# Fitting a nanobody to a SLAP domain protein

How do you grip a surface that water already suits? This site on a SLAP domain-containing protein from Bacilli mixes charged side chains, amides and exposed backbone with a few hydrophobic residues. A binder must cover it while replacing the hydrogen bonds that its polar groups would otherwise make with water.

Target sequence: MTQTLQFEAAWDKTIANKDREKIKQEFIRVKENLSKEEKIQFTTLGHAINHKGELLVTVLVHNTSNSDFTFHHDTIQYHANGELIAGHIFTIPRLVIEKETSIPWTFIFPKQQILKKEIPSNGVILINKTSISGGFPSSTTDR

Starting nanobody (VHH): EVQLVESGGGLVQAGGSLRLSCVASGIRVKHKALAWYRQPPGNERDWVATIHNIDTSYADSVKGRFTVSRDNAKNTLYLQMNSLEPEDTATYYCWDLKREIWGQGTLVTVSS

This is the structural model for those sequences.
């Protein structure tokens, strides 16, 4: 595998060295176990609630495919402890994830899309789950 | 067609151990987000454990006693259950988080 780690320009400019090293070590930990069959995969790095009550989920986004990827009307769900915590539809035209590239990113879930009061750590991000009985609003809050 | 088939359930005495298997077909278990749930008699299904890539998580009631793993060559998800208690009596199901597919279940009965 020739998977590489990149930082989006604004991230690269502002990220503290400690956080950069943590992300790098996490990438090294997972890169040999990424699937070639699932083109877009996620590794959860952490979560937080901001002052507006929004749920921020920071991940590594892994594009293991042979083509560039951009989020377009993609349903993103955060699941933890067997429960759906939050879901939202994201379109992020300015983020192009190159082939065989991993990049850190933060999904921001609006307060009204958070379904649980307590947010467990170590959840998983799922994209475009096939068996969904409810639509989520489209997002324009994508960074 | 995606199918999940659980096996390995049975009657075991408290303090004993048991390993459950969930054999998949129509998907590869490698790297997938998969979970174990259990349904005690007369109760709702409870989450037990999740595995995604190499990351695992467990319900508080089973931490330190249960271990989820997979064998990619056999396309099988495992649940190793140690130090079993009567409260662990349930039908155990494996679950594909993204596809929302359940197996048929395997019954575990823990006697005192």
């Amino acid at each position: 595998m020739t998977q590489t780690l990149q930082f989006e320009a604004a991230w690269d400019k502002t990220i503290a060295n400690k956080d950069r090293e943590k992300i790098k070590q996490e990438f090294i930990r997972v890169k040999e176990n990424l699937s070639k069959e699932e083109k877009i995969q996620f590794t959860t790095l952490g979560h937080a609630i901001n002052h507006k009550g929004e749920l921020l989920v920071t991940v590594l986004v892994h594009n293991t495919s042979n083509s560039d990827f951009t989020f377009h009307h993609d349903t993103i769900q955060y699941h933890a402890n067997g429960e759906l915590i939050a879901g939202h539809i994201f379109t992020i035209p300015r983020l192009v994830i190159e082939k065989e590239t991993s990049i850190p990113w933060t999904f921001i879930f609006p307060k009204q899309q958070i379904l649980k009061k307590e947010i467990p750590s170590n959840g998983v991000i799922l994209i475009n789950k096939t068996s969904i009985s409810g639509g989520f609003p489209s997002s324009t809050t994508d960074r | 067609e995606v199918q999940l088939v659980e096996s390995g359930g049975g009657l075991v005495q408290a303090g004993g151990s048991l390993r459950l298997s969930c054999v998949a077909s129509g998907i590869r278990v490698k790297h997938k987000a998969l979970a174990w749930y259990r349904q005690p008699p007369g109760n709702e299904r409870d989450w037990v454990a999740t595995i995604h890539n190499i990351d695992t998580s467990y319900a508080d009631s089973v931490k330190g006693r249960f271990t989820v793993s997979r064998d990619n060559a056999k396309n099988t998800l495992y649940l190793q259950m140690n130090s079993l208690e009567p409260e662990d009596t349930a039908t155990y199901y494996c679950w594909d988080l993204k596809r929302e597919i359940w197996g048929q279940g395997t019954l575990v009965t823990v006697s005192s």

Nothing here is measured; all structures and effects on binding are computed. Residues are numbered sequentially along each chain, without an antibody numbering scheme. In each round a script changes the parent, meaning the best design so far. The changes fall in the binder's three variable loops, CDR1, CDR2 and CDR3.

## CDR2 and CDR3

Problem: Round 1 tries I54F + L97V, putting an aromatic ring in CDR2 and a shorter side chain in CDR3. How does it compare with the start?

Solution: It ranks far lower, and the binder cannot be placed on the target with confidence. In the parent, I54 rests against R29 and N33 of a target helix, while L97 makes a backbone hydrogen bond to target K129. The ring may crowd the helix, or valine's branching may disturb CDR3.

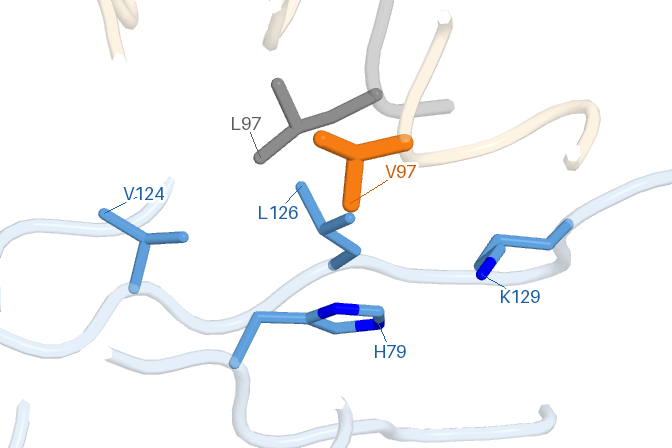
L97V near target V124, L126 and K129, with the old side chain gray, the new one orange and target residues blue. Dashes in these pictures mark polar contacts in a single prediction; the text goes by what most predictions agree on, which may be fewer bonds.

Problem: What happens in round 2, when H52Y + I54W enlarges two CDR2 residues?

Solution: The pair is predicted to impair binding severely. The parent's H52 lies against V124 on a target strand, with I54 at the helix. The larger rings may not fit, though the variant's structure is too uncertain to show a clash.

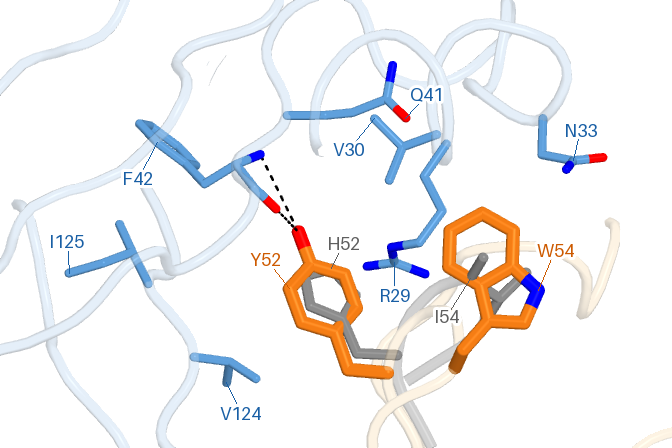
H52Y + I54W with target R29, N33 and V124.

Problem: In round 3, I54N + E100K makes a CDR2 residue polar and reverses a CDR3 charge. Where does it rank?

Solution: Far below the parent, with no reliable binding arrangement. Binder E100 had packed against target K129, formed a salt bridge with it and hydrogen-bonded to target S131. Lysine would turn that attraction into repulsion, but the loss of isoleucine may also contribute.

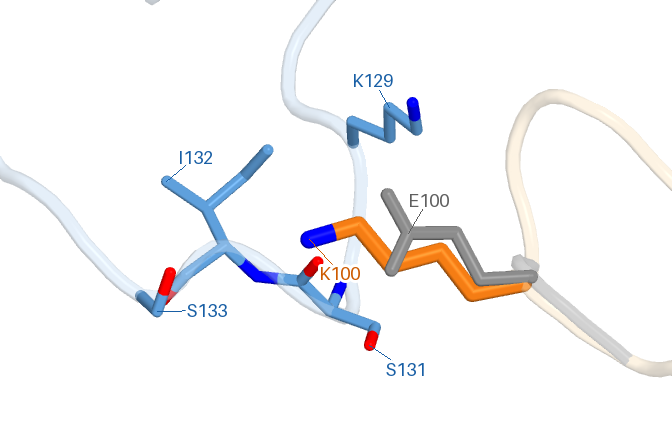
E100K laid onto the parent's pose, beside target K129 and S131.

Problem: Round 4 makes one CDR2 change, N53M. What does exchanging an amide for a flexible hydrophobic chain do?

Solution: The ranking stays about level, so the parent is kept. Binder N53 only grazes target N33 and Q41, whereas methionine reaches target T43. Elsewhere, binder R45 gains contact with target F136. Added contacts need not bring a predicted gain.

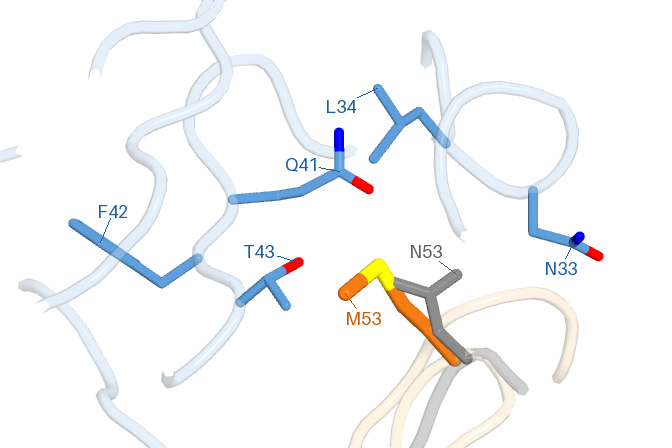
N53M among target N33, Q41 and T43.

Problem: How does I54N + K98M fare in round 5, with an amide in CDR2 and one less charge in CDR3?

Solution: It scores far below the parent, and its placement is uncertain. The parent's K98 hydrogen-bonds to the backbone of target I127 and leans on target K129. I54N is shared with round 3, making it a suspect, but neither round isolates it.

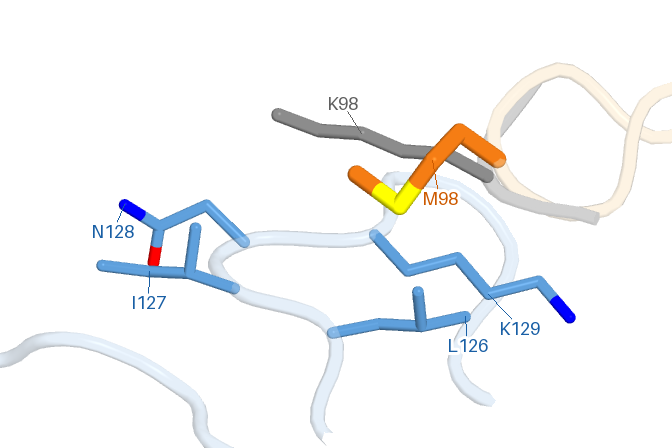
K98M beside target I127 and K129.

## The charged groups and their neighbours

Problem: Round 6 uses K32N + E100Q to replace charges in CDR1 and CDR3 with neutral amides. What follows?

Solution: The design ranks much worse and lacks a dependable pose. Two salt bridges are removed, binder K32 with target E38 and binder E100 with target K129. Amides can still hydrogen-bond, but probably cannot replace the charge attraction at one or both sites.

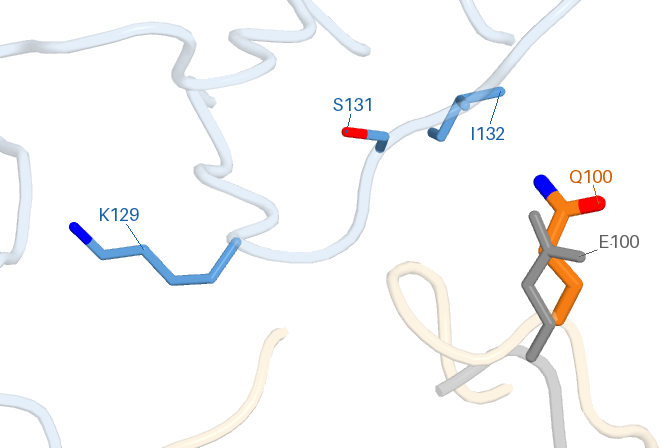
E100Q near target K129, S131 and I132.

Problem: What about round 7, where D55N + E100A removes an acid from both CDR2 and CDR3?

Solution: Binding is predicted to be greatly impaired, and no trustworthy complex emerges. In the parent, D55 forms a salt bridge with target R29. The changes deprive target R29 and K129 of their acidic partners, a plausible cause of the drop.

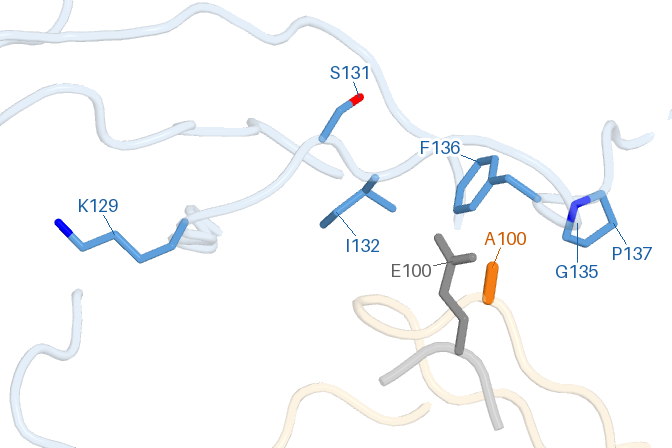
E100A with target K129, S131 and P137.

Problem: Round 8 tries D55W alone. How does a broad aromatic surface compare with a small acid in CDR2?

Solution: Tryptophan ranks far lower, leaving the binder's position unresolved. An aromatic ring can stack on arginine, but here it appears no substitute for the salt bridge to target R29. Lost charge and added bulk could both matter.

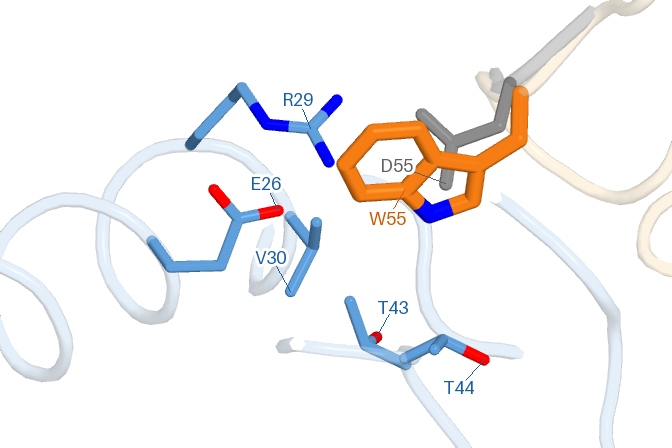
D55W laid onto the parent's pose, near target E26, R29 and V30.

Problem: In round 9, I54P + E100K puts proline in CDR2 and lysine in CDR3. What do you expect?

Solution: The variant scores far below the parent and cannot be docked reliably. Proline restricts the backbone and may spoil the fit against target R29 and N33, while lysine would again face target K129. Either could explain the result.

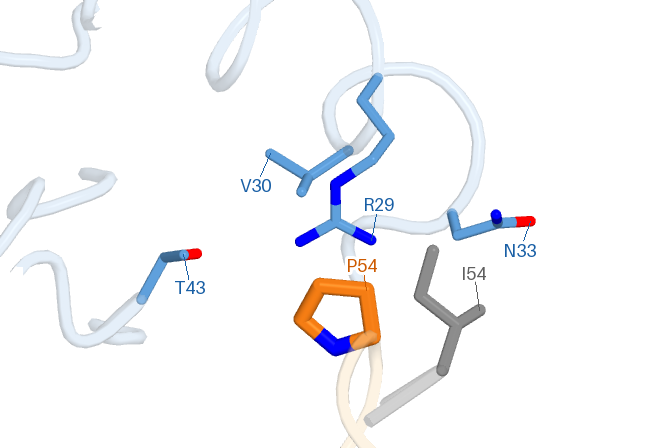
I54P beside target R29, V30 and N33.

Problem: Round 10 swaps a CDR3 lysine for a neutral amide with K98Q. How does the ranking respond?

Solution: The design ranks higher, and K98Q is carried forward. Glutamine keeps the hydrogen bond to the backbone of target I127, while the packing on target K129 drops away in this structure. The likely benefit is removing a positive charge beside that lysine. K98M also removes it, but I54N may mask any benefit in round 5.

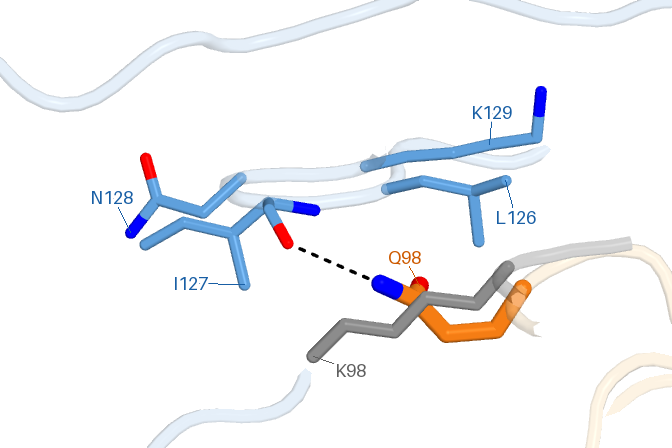
K98Q with target I127, N128 and K129.

## Along the target's helix, strands and loops

Problem: Round 11 replaces histidines in CDR1 and CDR2 through H31F + H52D. How does it compare with the new parent?

Solution: It ranks worse. Binder H31 hydrogen-bonds to the backbone of target N33 and touches target N33, L34 and S35. Phenylalanine cannot make that bond and keeps only the L34 and S35 contacts. Binder D52 still meets target V124, but binder I54 loses a contact with target V30 that this parent has. The missing bond or the acid beside a hydrophobic valine may be responsible.

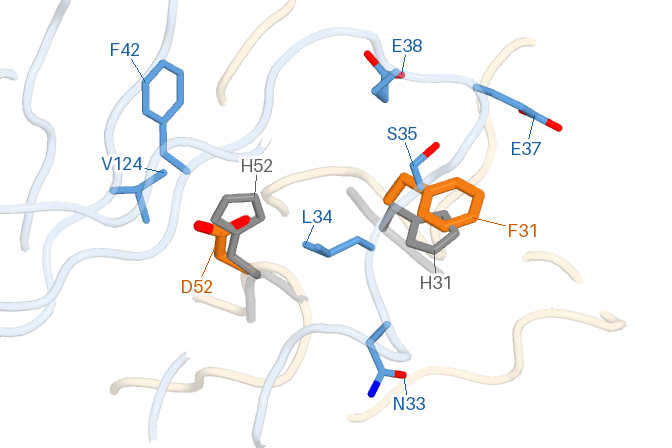
H31F + H52D with target N33, L34, S35 and V124.

Problem: What does I54Y + S57I, adding bulk at two CDR2 positions, do in round 12?

Solution: It is predicted to impair binding sharply, with no credible placement. The parent's I54 nestles against target R29, V30 and N33, and its S57 touches target N122. A third aromatic at binder position 54 accompanies a large drop, suggesting limited room, although each comes with another change.

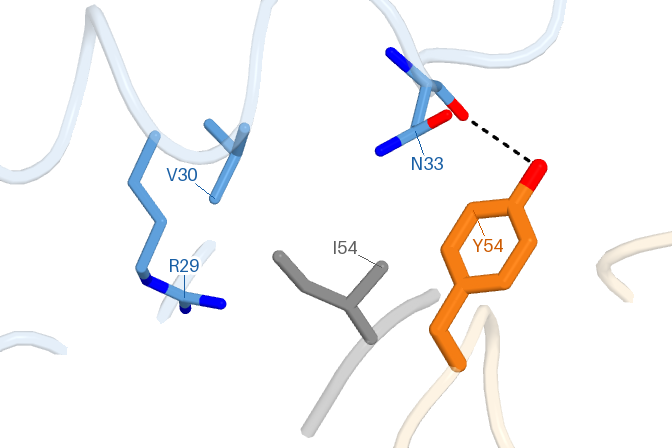
I54Y beside target R29, V30 and N33.

Problem: Round 13 makes the single CDR3 change E100Y. How does tyrosine compare with glutamate?

Solution: It scores far below, and the complex becomes uncertain. Tyrosine could pack against target K129 but cannot reproduce glutamate's salt bridge. This isolates binder position 100, and a need for negative charge would also fit the lysine, glutamine and alanine variants.

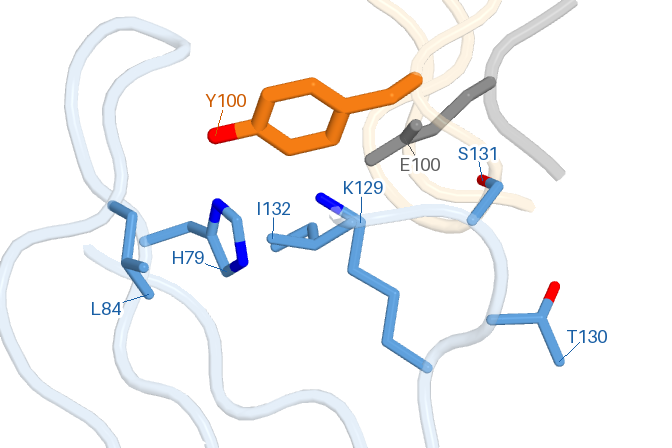
E100Y near target K129, S131 and I132.

Problem: In round 14, D55E + L97F lengthens the CDR2 acid and enlarges a hydrophobic CDR3 residue. What is the effect?

Solution: The variant ranks much lower, without a convincing bound structure. The parent's D55 pairs with target R29, while its L97 now only brushes target L126 and K129. The charge is preserved, so the longer acid may be misaligned or the ring may not fit.

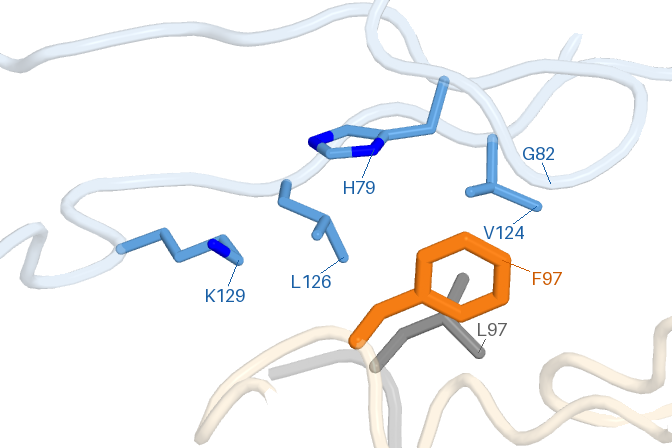
L97F among target H79, V124, L126 and K129.

## CDR1 and CDR2 near the end of the helix

Problem: Round 15 alters adjacent CDR1 residues with K30R + H31S. How do arginine and a small serine fare together?

Solution: They are predicted to improve binding, and both join the parent. Binder K30 has no consistent target contact, whereas arginine hydrogen-bonds to the backbone of target E32 and L34 and lies along target N33 and S35. Serine gives up histidine's hydrogen bond and makes only light contact. Arginine, with its several hydrogen-bond donors, seems to take over the backbone bonding, perhaps with room provided by serine. Their contributions cannot be separated.

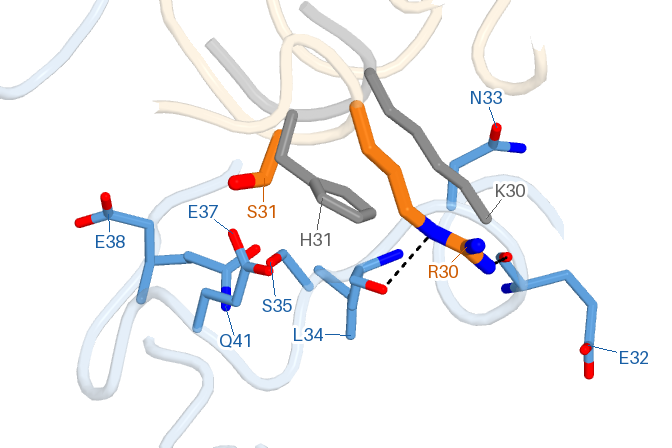
K30R + H31S along target E32, N33, L34 and S35.

Problem: Round 16 combines methionine and glycine in CDR2 as N53M + T56G. Where does this pair rank?

Solution: It scores above the parent, and both changes are kept. Binder N53, which in this parent touches target N33 and bonds to its backbone, gives way to a methionine against target L34 and Q41. Neither residue at binder position 56 makes steady target contact. The gain comes despite binder R30 losing its bond to target L34 and binder D55 sitting near the like-charged target E26. Since N53M alone is neutral in round 4, glycine's flexibility or the changes kept since then may help methionine settle against the hydrophobic leucine.

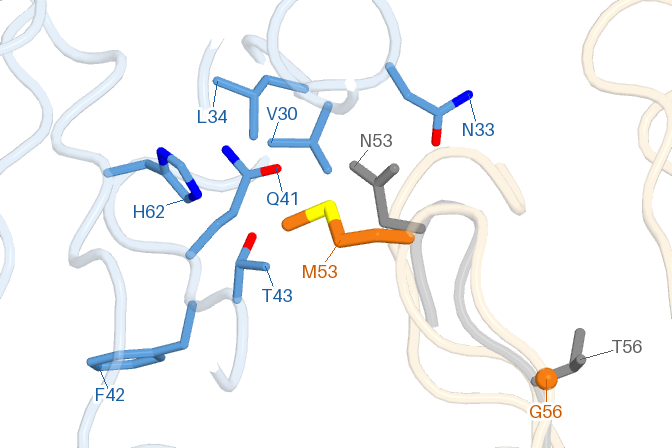
N53M + T56G with target N33, L34, Q41 and T43.

## What this target wants

The best design carries K30R + H31S + N53M + T56G + K98Q. It ranks far above the start, and its interface is predicted with confidence.

Final sequence: EVQLVESGGGLVQAGGSLRLSCVASGIRVRSKALAWYRQPPGNERDWVATIHMIDGSYADSVKGRFTVSRDNAKNTLYLQMNSLEPEDTATYYCWDLQREIWGQGTLVTVSS

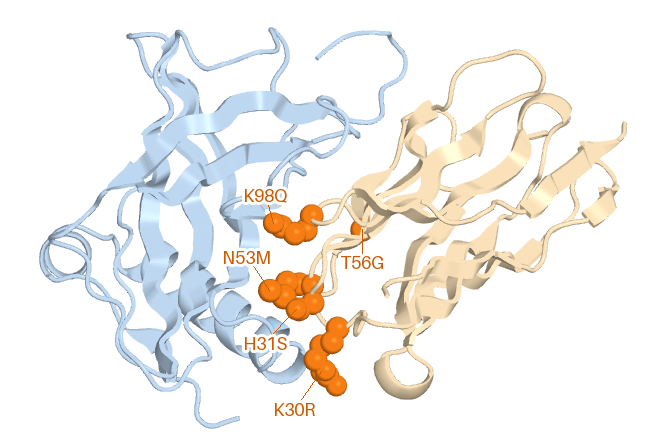
The whole final complex, with the target pale blue, the binder pale orange and side chains that differ from the start as orange spheres.

The predictions favor matched charges: binder D55 against target R29, binder E100 against target K129, and binder K32 against target E38, which also pairs with binder R99 in the final structure. Single changes support the two acids, while the evidence for K32 comes from a pair. At binder position 98, neutral glutamine is favored over lysine for bonding to the backbone of target I127.

Around the helix, the predictions favor keeping binder I54 against target R29 and N33. They also favor a long hydrogen-bond donor, binder R30, together with a small S31, which bonds to target Q41 in the final structure. In that setting, binder M53 against target L34 is favored together with G56. Binder H52 covers target V124, and the untested framework residues Y37 and W47 meet the target loop around G82.

The changes to avoid are those that remove either acid and, less certainly because they come in pairs, aromatic, amide or proline replacements for binder I54 and size changes at binder L97. Overall, the predictions favor preserving the salt bridges and aliphatic packing while refining the residues beside them.